Researcher: The target is GcvH, a glycine cleavage system protein from Christensenella: MNAPENLRYTQTHEWIAFTQDGKAKIGITDYAQQVLGDVVYVSLPHSGEEYKKGDIFADVESVKTEAEIYMPMDGKILTANMALVEQPQRVNEDAYGSWLVEVRGLKDEGLLGAAEYEKFVEALSTNG

The starting binder is this nanobody: QVQLVESGGGLVQPGGSLRLSCVDSRSLVSLLISNWYRQAPGKERELVAALSIYEKAKYADSVKGRFTISRDNAKNTVYLQMRDLKPEDTAVYYCNLSDALDPRSGPWGQGTQVTVSS

Folding the sequences together gives this model.
Amino acid sequence: MNAPENLRYTQTHEWIAFTQDGKAKIGITDYAQQVLGDVVYVSLPHSGEEYKKGDIFADVESVKTEAEIYMPMDGKILTANMALVEQPQRVNEDAYGSWLVEVRGLKDEGLLGAAEYEKFVEALSTNG
Amino acid sequence: QVQLVESGGGLVQPGGSLRLSCVDSRSLVSLLISNWYRQAPGKERELVAALSIYEKAKYADSVKGRFTISRDNAKNTVYLQMRDLKPEDTAVYYCNLSDALDPRSGPWGQGTQVTVSS
Repeated sequence: MNAPENLRYTQTHEWIAFTQDGKAKIGITDYAQQVLGDVVYVSLPHSGEEYKKGDIFADVESVKTEAEIYMPMDGKILTANMALVEQPQRVNEDAYGSWLVEVRGLKDEGLLGAAEYEKFVEALSTNG
Repeated sequence: QVQLVESGGGLVQPGGSLRLSCVDSRSLVSLLISNWYRQAPGKERELVAALSIYEKAKYADSVKGRFTISRDNAKNTVYLQMRDLKPEDTAVYYCNLSDALDPRSGPWGQGTQVTVSS
């Protein structure tokens, strides 16, 4: 598993890409899409909605299960990627290109780097 | 290798209280979803309470208002405070730490028996 070095990550398997204008994009990791399997439905919020840290702001559904997508810190939805609603399988095809939302208000604080995220995922498969 | 150890169960009369504890030797409590399940004889294991990494709790309808899940990350411990116990709460209680994508794959403890009877 090779999580991109320029992104930040959460323990609930979101990636965050910070831009220079105070905006960020959020999606799910390649690990998450692998575990979910074929994605068939994506539910996204509307522009202007505000979410607090830990709120569920989106859902990604596969043939096997559903993943709730958590806001990692307080933020406001600027844009939802409606192309994913039309073509949900893009999440499987290119997880790191398939952003769900663009948000404002996120800061690069308390998030995992790629190496930390990869160690976290490895720990999930450890069985004593 | 035991990774999760539950304690605090016992025999209690209806209306009584117990606090269950679950200690994680791998120090993963702050990183994973904390869950309490229970299983009565002859029944399927059922989710009782869950606590997200963001401290958002969810409860089964049968225990809402009576049970409280919490955690202490410094002690690597998850708690289930049970109040107003009823005979139908009799079960073996298990803690579990799970990943957001697979709520049943994480390590399980040995369980602790709770018996509510007069």

How does it sit, numbering each chain sequentially rather than by an antibody scheme?

Modeller: All structures and binding effects here are computed predictions, not measurements. In the binder's CDR1, Leu31 and Leu32 rest on target Phe120, with Leu31 also meeting Gln11. In CDR2, Ile53 lies against target Gln11 and Thr12, and Tyr54 against target Lys53, Gly54, Tyr70 and Pro72. Binder Lys56 touches target Gly54 and forms a salt bridge with Asp55, while binder Lys58 pairs with target Glu68.

In CDR3, Asp99 hydrogen-bonds to target His13 and touches Leu124, Ala100 meets target Thr12, and Leu101 nestles among target His13, Tyr31, Ala32 and Val35.

Researcher: Does swapping binder Tyr54 to Met give the target a stronger partner?

Modeller: No, a far weaker one is predicted. The ring's contacts around target Tyr70 and Pro72 give way to no reliable pose. A flexible chain probably cannot replace that broad, flat surface.

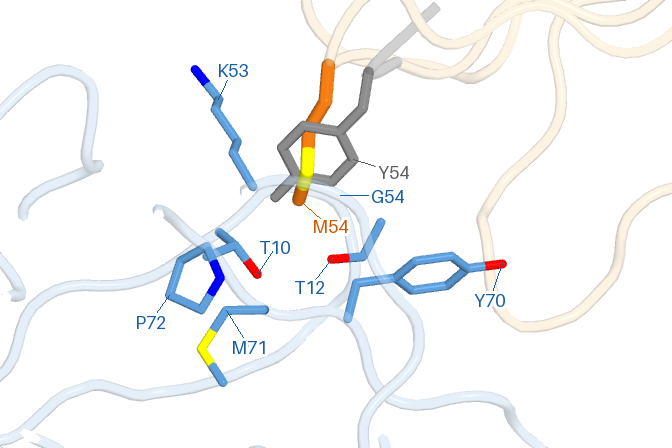
Tyr54 to Met near target Tyr70 and Pro72, with the old side chain gray, the new one orange and target residues blue. Only one of the repeated predictions is pictured each time, with dashes for its possible hydrogen bonds; a bond that most other predictions lack is treated as absent in the text.

Researcher: Would the binder bind better or worse after Leu31 to Tyr?

Modeller: Neither, it is expected to be similar, so the parent sequence stays. Tyrosine keeps target Gln11 and Phe120 and reaches Leu112, while binder Arg26 and Leu28 pick up target Asn127 and Ala123, respectively. The added contacts bring no evident benefit.

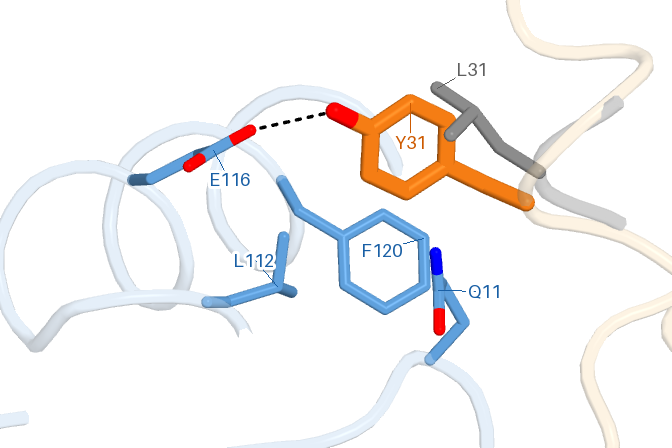
Leu31 to Tyr beside target Gln11, Leu112 and Phe120.

Researcher: Classify binding after Leu31 to Phe plus Leu32 to Met as increased, decreased or unchanged.

Modeller: Decreased, in the prediction. Phenylalanine keeps target Gln11 and methionine meets target Leu124, but both leave Phe120. Uncovering that aromatic surface may be the cost, though neither swap can be blamed alone.

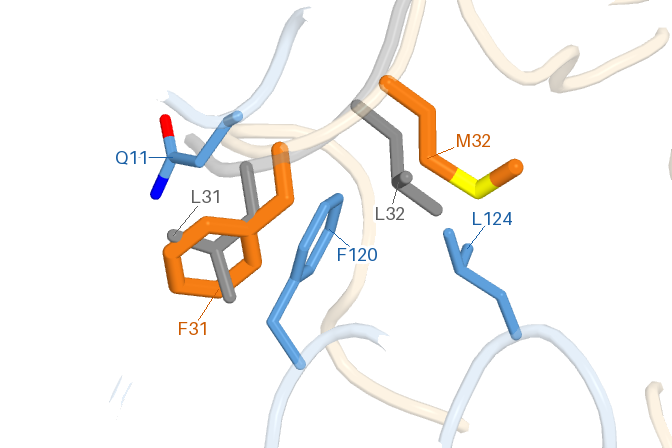
Leu31 to Phe and Leu32 to Met, with target Gln11, Phe120 and Leu124.

Researcher: Does the Leu101 to Glu variant hold the target more tightly?

Modeller: Seemingly not; its modelled grip loosens greatly. Leucine fills a largely nonpolar patch around target Tyr31, Ala32 and Val35, whereas the variant cannot be placed with confidence. Burying a charge there is probably costly.

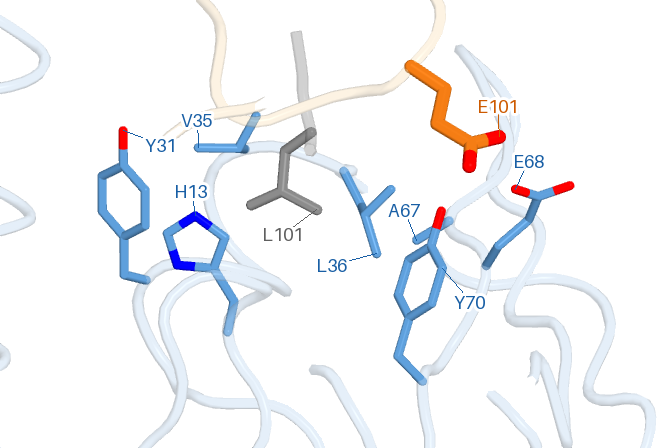
Leu101 to Glu, laid onto the earlier design's pose, near target His13, Tyr31 and Val35.

Researcher: Up, down or flat: how does Asp99 to Glu affect binding?

Modeller: Down, as computed. Aspartate hydrogen-bonds to target His13, while glutamate yields no trustworthy pose. Since the charge is the same, side-chain length seems to matter.

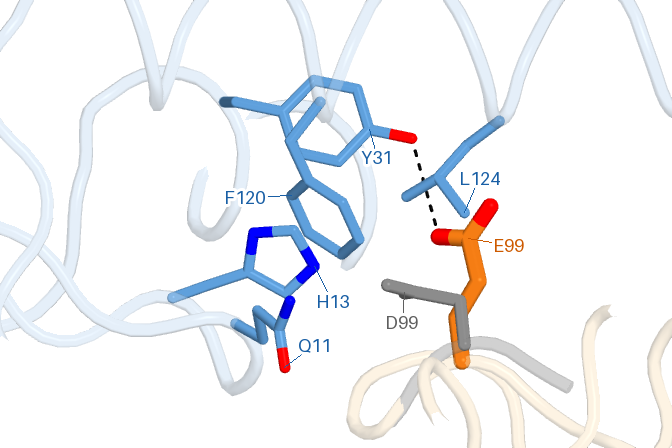
Asp99 to Glu beside target His13 and Leu124.

Researcher: Is Lys56 to Arg an upgrade?

Modeller: No, more of a predicted sidegrade, and it is not kept. Arginine preserves the salt bridge to target Asp55 and trades contact with Gly54 for a hydrogen bond to the target's Lys53 backbone, perhaps an even exchange.

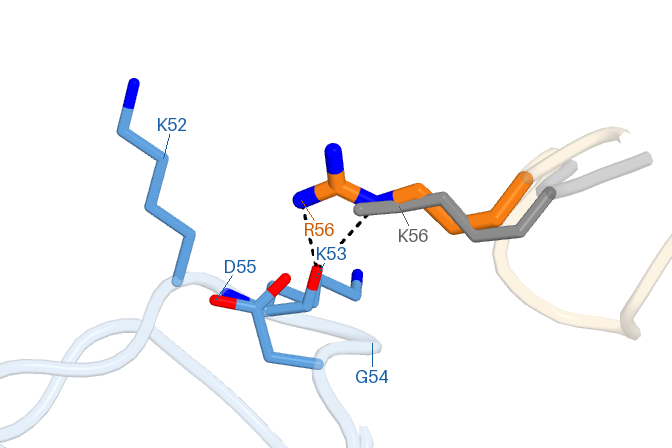
Lys56 to Arg beside target Lys53, Gly54 and Asp55.

Researcher: Does Ser52 to Asn make a stronger partner than the parent sequence?

Modeller: Yes, a stronger one is predicted, and it becomes the parent sequence. Serine has no steady target contact, and asparagine only grazes target Tyr70, so the contacts do little to explain the gain.

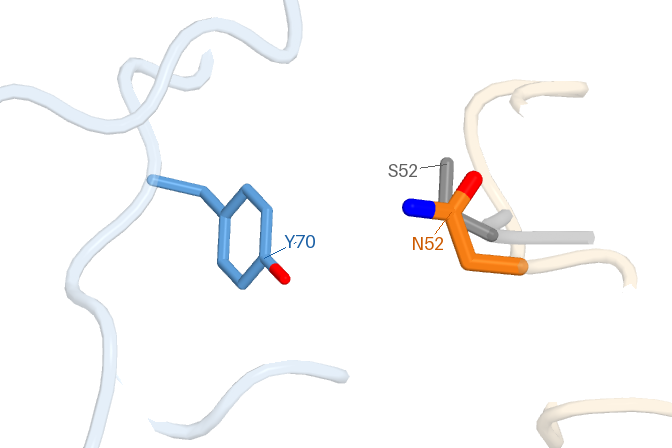
Ser52 to Asn near target Tyr70.

Researcher: Is binding better or worse after Lys56 to Met with Asp99 to Ile?

Modeller: Much worse, by prediction, with no dependable pose. These nonpolar side chains can supply neither the salt bridge to target Asp55 nor the hydrogen bond to target His13. Either loss could matter, and this step cannot separate them.

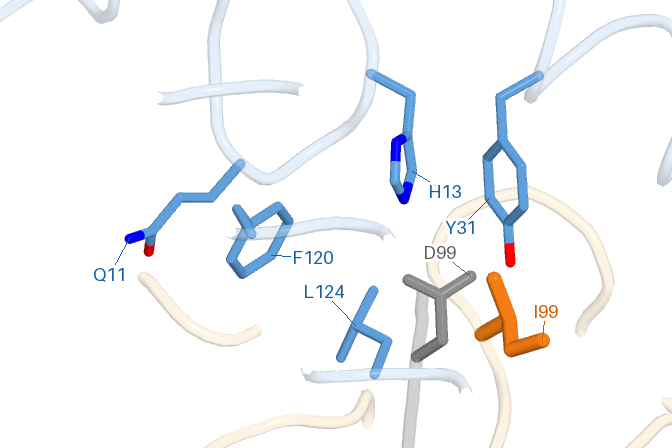
Asp99 to Ile near target His13, Phe120 and Leu124.

Researcher: How would you classify binding after Leu31 to Tyr together with Lys56 to Arg?

Modeller: Greatly increased, as modelled, and both join Asn52 in the parent sequence. Binder Tyr31 adds target Leu112 to leucine's contacts with Gln11 and Phe120. Arg56 still touches target Gly54 and pairs with Asp55, but the backbone hydrogen bond moves from target Gly54 to Lys53.

A broader ring and a guanidinium group plausibly suit these sites. Yet each swap looks neutral alone, before Asn52 is present. They may depend on each other or on Asn52; the contacts do not settle it.

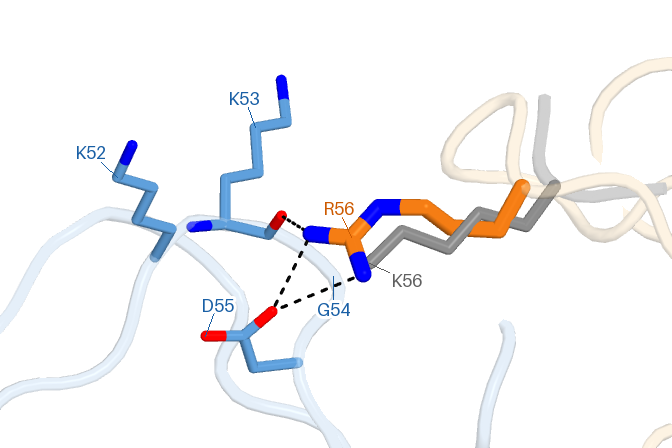
Lys56 to Arg alongside target Lys52, Lys53, Gly54 and Asp55.

Researcher: Does the Asp99 to His variant hold on more tightly?

Modeller: Seemingly not; its predicted grip is far looser, and no convincing pose emerges. A bulkier, mostly neutral ring probably cannot reproduce aspartate's interaction with target His13.

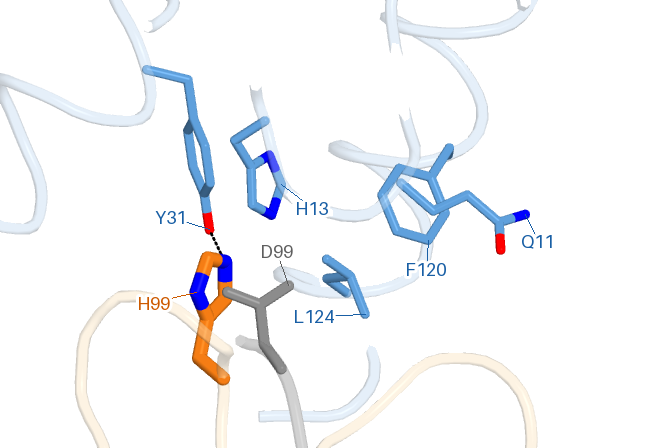
Asp99 to His with target Gln11, His13 and Leu124.

Researcher: Does Leu101 to Ile send binding up, down or flat?

Modeller: Down, in the computation. Isoleucine gains target Leu36 and Ala67 but loses target Tyr31. Elsewhere, binder Lys58 gains a salt bridge to target Glu68, while binder Tyr31 loses Leu112 and binder Tyr54 loses Pro72. Branching nearer the backbone may shift how the whole nanobody sits.

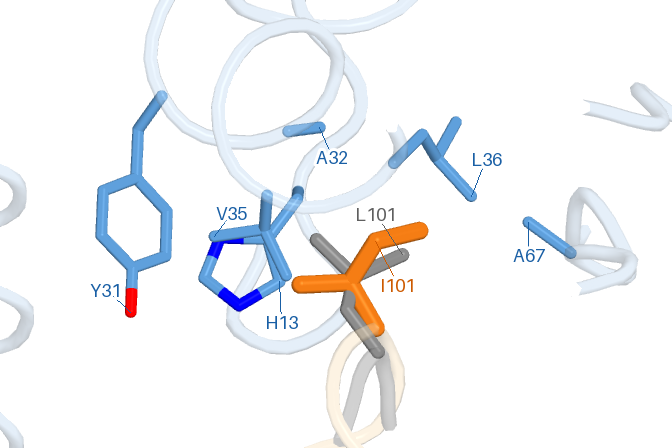
Leu101 to Ile among target His13, Tyr31, Val35, Leu36 and Ala67.

Researcher: Would Asp99 to Lys be an upgrade?

Modeller: No, a large predicted downgrade, leaving the binder's placement uncertain. A long, positive side chain likely fits poorly where the short acid meets target His13 and Leu124.

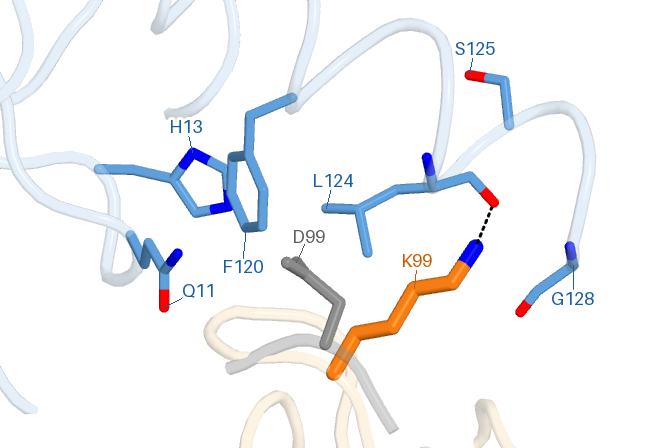
Asp99 to Lys near target His13, Leu124 and Ser125.

Researcher: Could you check whether Ile53 to Val with Asp99 to Tyr gives a stronger partner?

Modeller: A much weaker one is expected, with no credible pose. Valine offers less surface to target Gln11 and Thr12, and tyrosine replaces the acid at target His13. Other swaps at 99 make tyrosine a suspect, but valine's share is unknown.

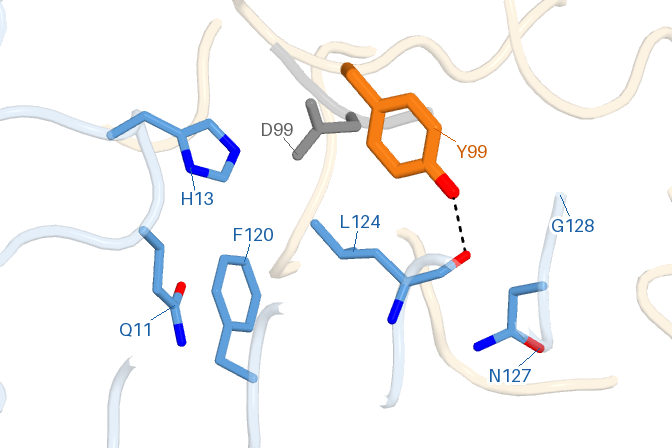
Asp99 to Tyr near target His13, Phe120 and Leu124.

Researcher: Would the binder do better or worse with Tyr54 to Trp?

Modeller: Far worse, according to the prediction. Tryptophan retains target Lys53, Gly54, Tyr70 and Pro72, and even adds packing and a hydrogen bond with Thr12. The contacts do not explain the drop, though the larger ring might strain the fit.

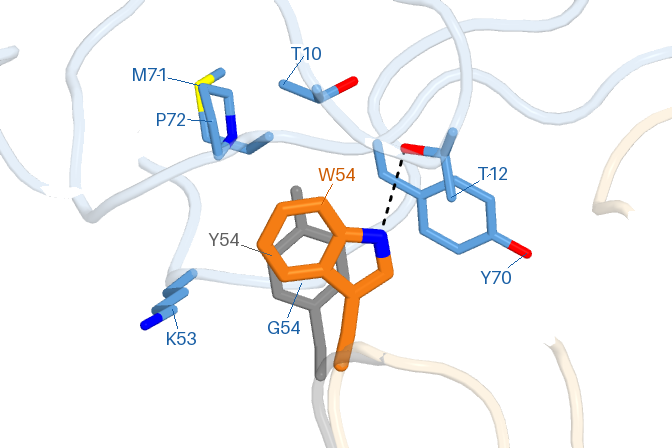
Tyr54 to Trp among target Thr12, Lys53, Gly54, Tyr70 and Pro72.

Researcher: Is binding increased, decreased or unchanged by Leu28 to Ile plus Leu101 to Met?

Modeller: Sharply decreased, as modelled. Position 28 lets go of target Ala123, and methionine trades target Tyr31 for Leu36 and Ala67. Binder Lys58 and Asp102 gain target Glu68 and Val35, but binder Tyr31, Leu32 and Asp99 lose target Leu112, Phe120 and Leu124, respectively. Poorer packing along the target's Phe120 helix may be responsible, through either swap or both.

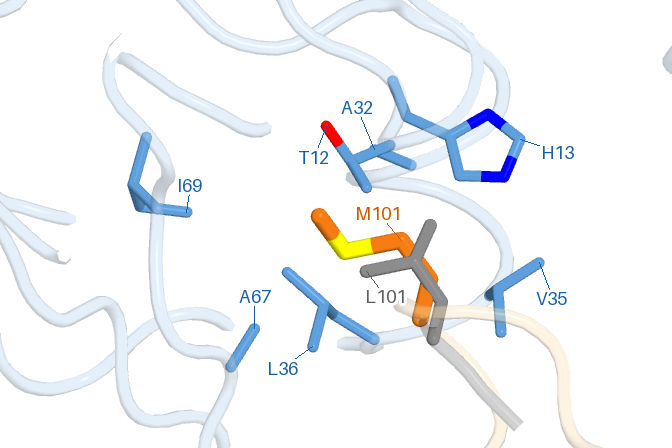
Leu101 to Met among target His13, Ala32, Val35, Leu36 and Ala67.

Researcher: Does Ile53 to Asp tighten the hold?

Modeller: Seemingly not; the computed grip loosens severely. Aspartate keeps target Thr12 but loses Gln11, and binder Tyr31 slips off target Leu112. A small charged group probably substitutes poorly for isoleucine's nonpolar bulk.

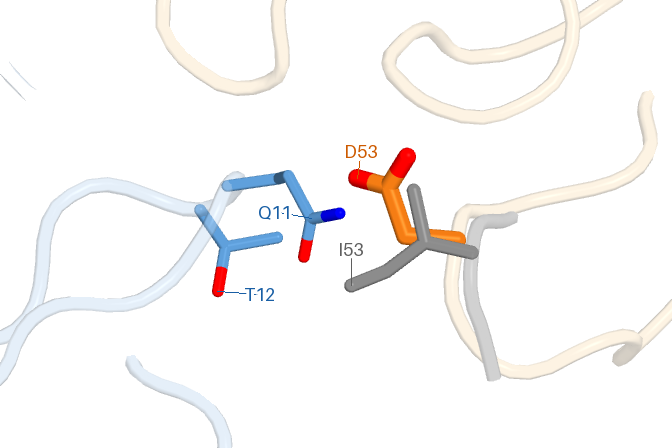
Ile53 to Asp beside target Gln11 and Thr12.

Researcher: Up, down or flat for Asp99 to Gln?

Modeller: Far down, by prediction, without a reliable pose. Glutamine can form hydrogen bonds, but it is longer and uncharged, suggesting that the site at target His13 needs more than polarity.

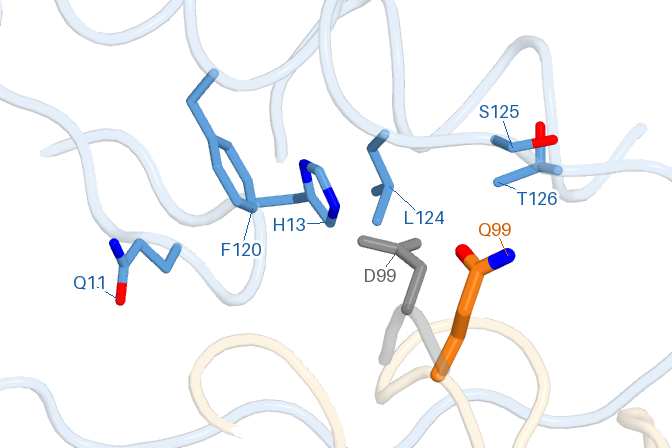
Asp99 to Gln with target His13, Phe120 and Leu124.

Researcher: Which design comes out best overall?

Modeller: The one carrying Leu31 to Tyr, Ser52 to Asn and Lys56 to Arg. It is predicted to bind far better than the start, with moderate confidence in its interface.

Its sequence is: QVQLVESGGGLVQPGGSLRLSCVDSRSLVSYLISNWYRQAPGKERELVAALNIYERAKYADSVKGRFTISRDNAKNTVYLQMRDLKPEDTAVYYCNLSDALDPRSGPWGQGTQVTVSS

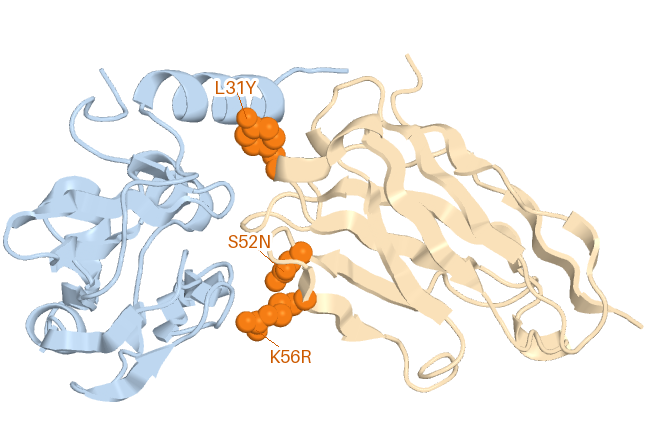
The whole final complex, with the target pale blue, the binder pale orange and side chains that differ from the start as orange spheres.

Researcher: What does this target want from a binder?

Modeller: In CDR3, the predictions favor a short acid, Asp99, at target His13, and leucine's particular shape at 101 against target Tyr31, Ala32 and Val35. In CDR2, they favor nonpolar Ile53 against target Gln11 and Thr12, and a tyrosine-sized ring at 54 against target Tyr70 and Pro72.

They also favor a combination: binder Tyr31 spanning target Leu112 and Phe120, Arg56 pairing with target Asp55, and Asn52 at the interface's edge. Binder Leu28 and Leu32 cover target Ala123 and Phe120, though no step isolates their importance.

The predictions argue against replacing Asp99, even with glutamate, putting acids at 53 or 101, or exchanging Tyr54 for methionine or tryptophan. Similar chemistry and extra contacts do not guarantee better predicted binding here, where exact fit appears to count for more.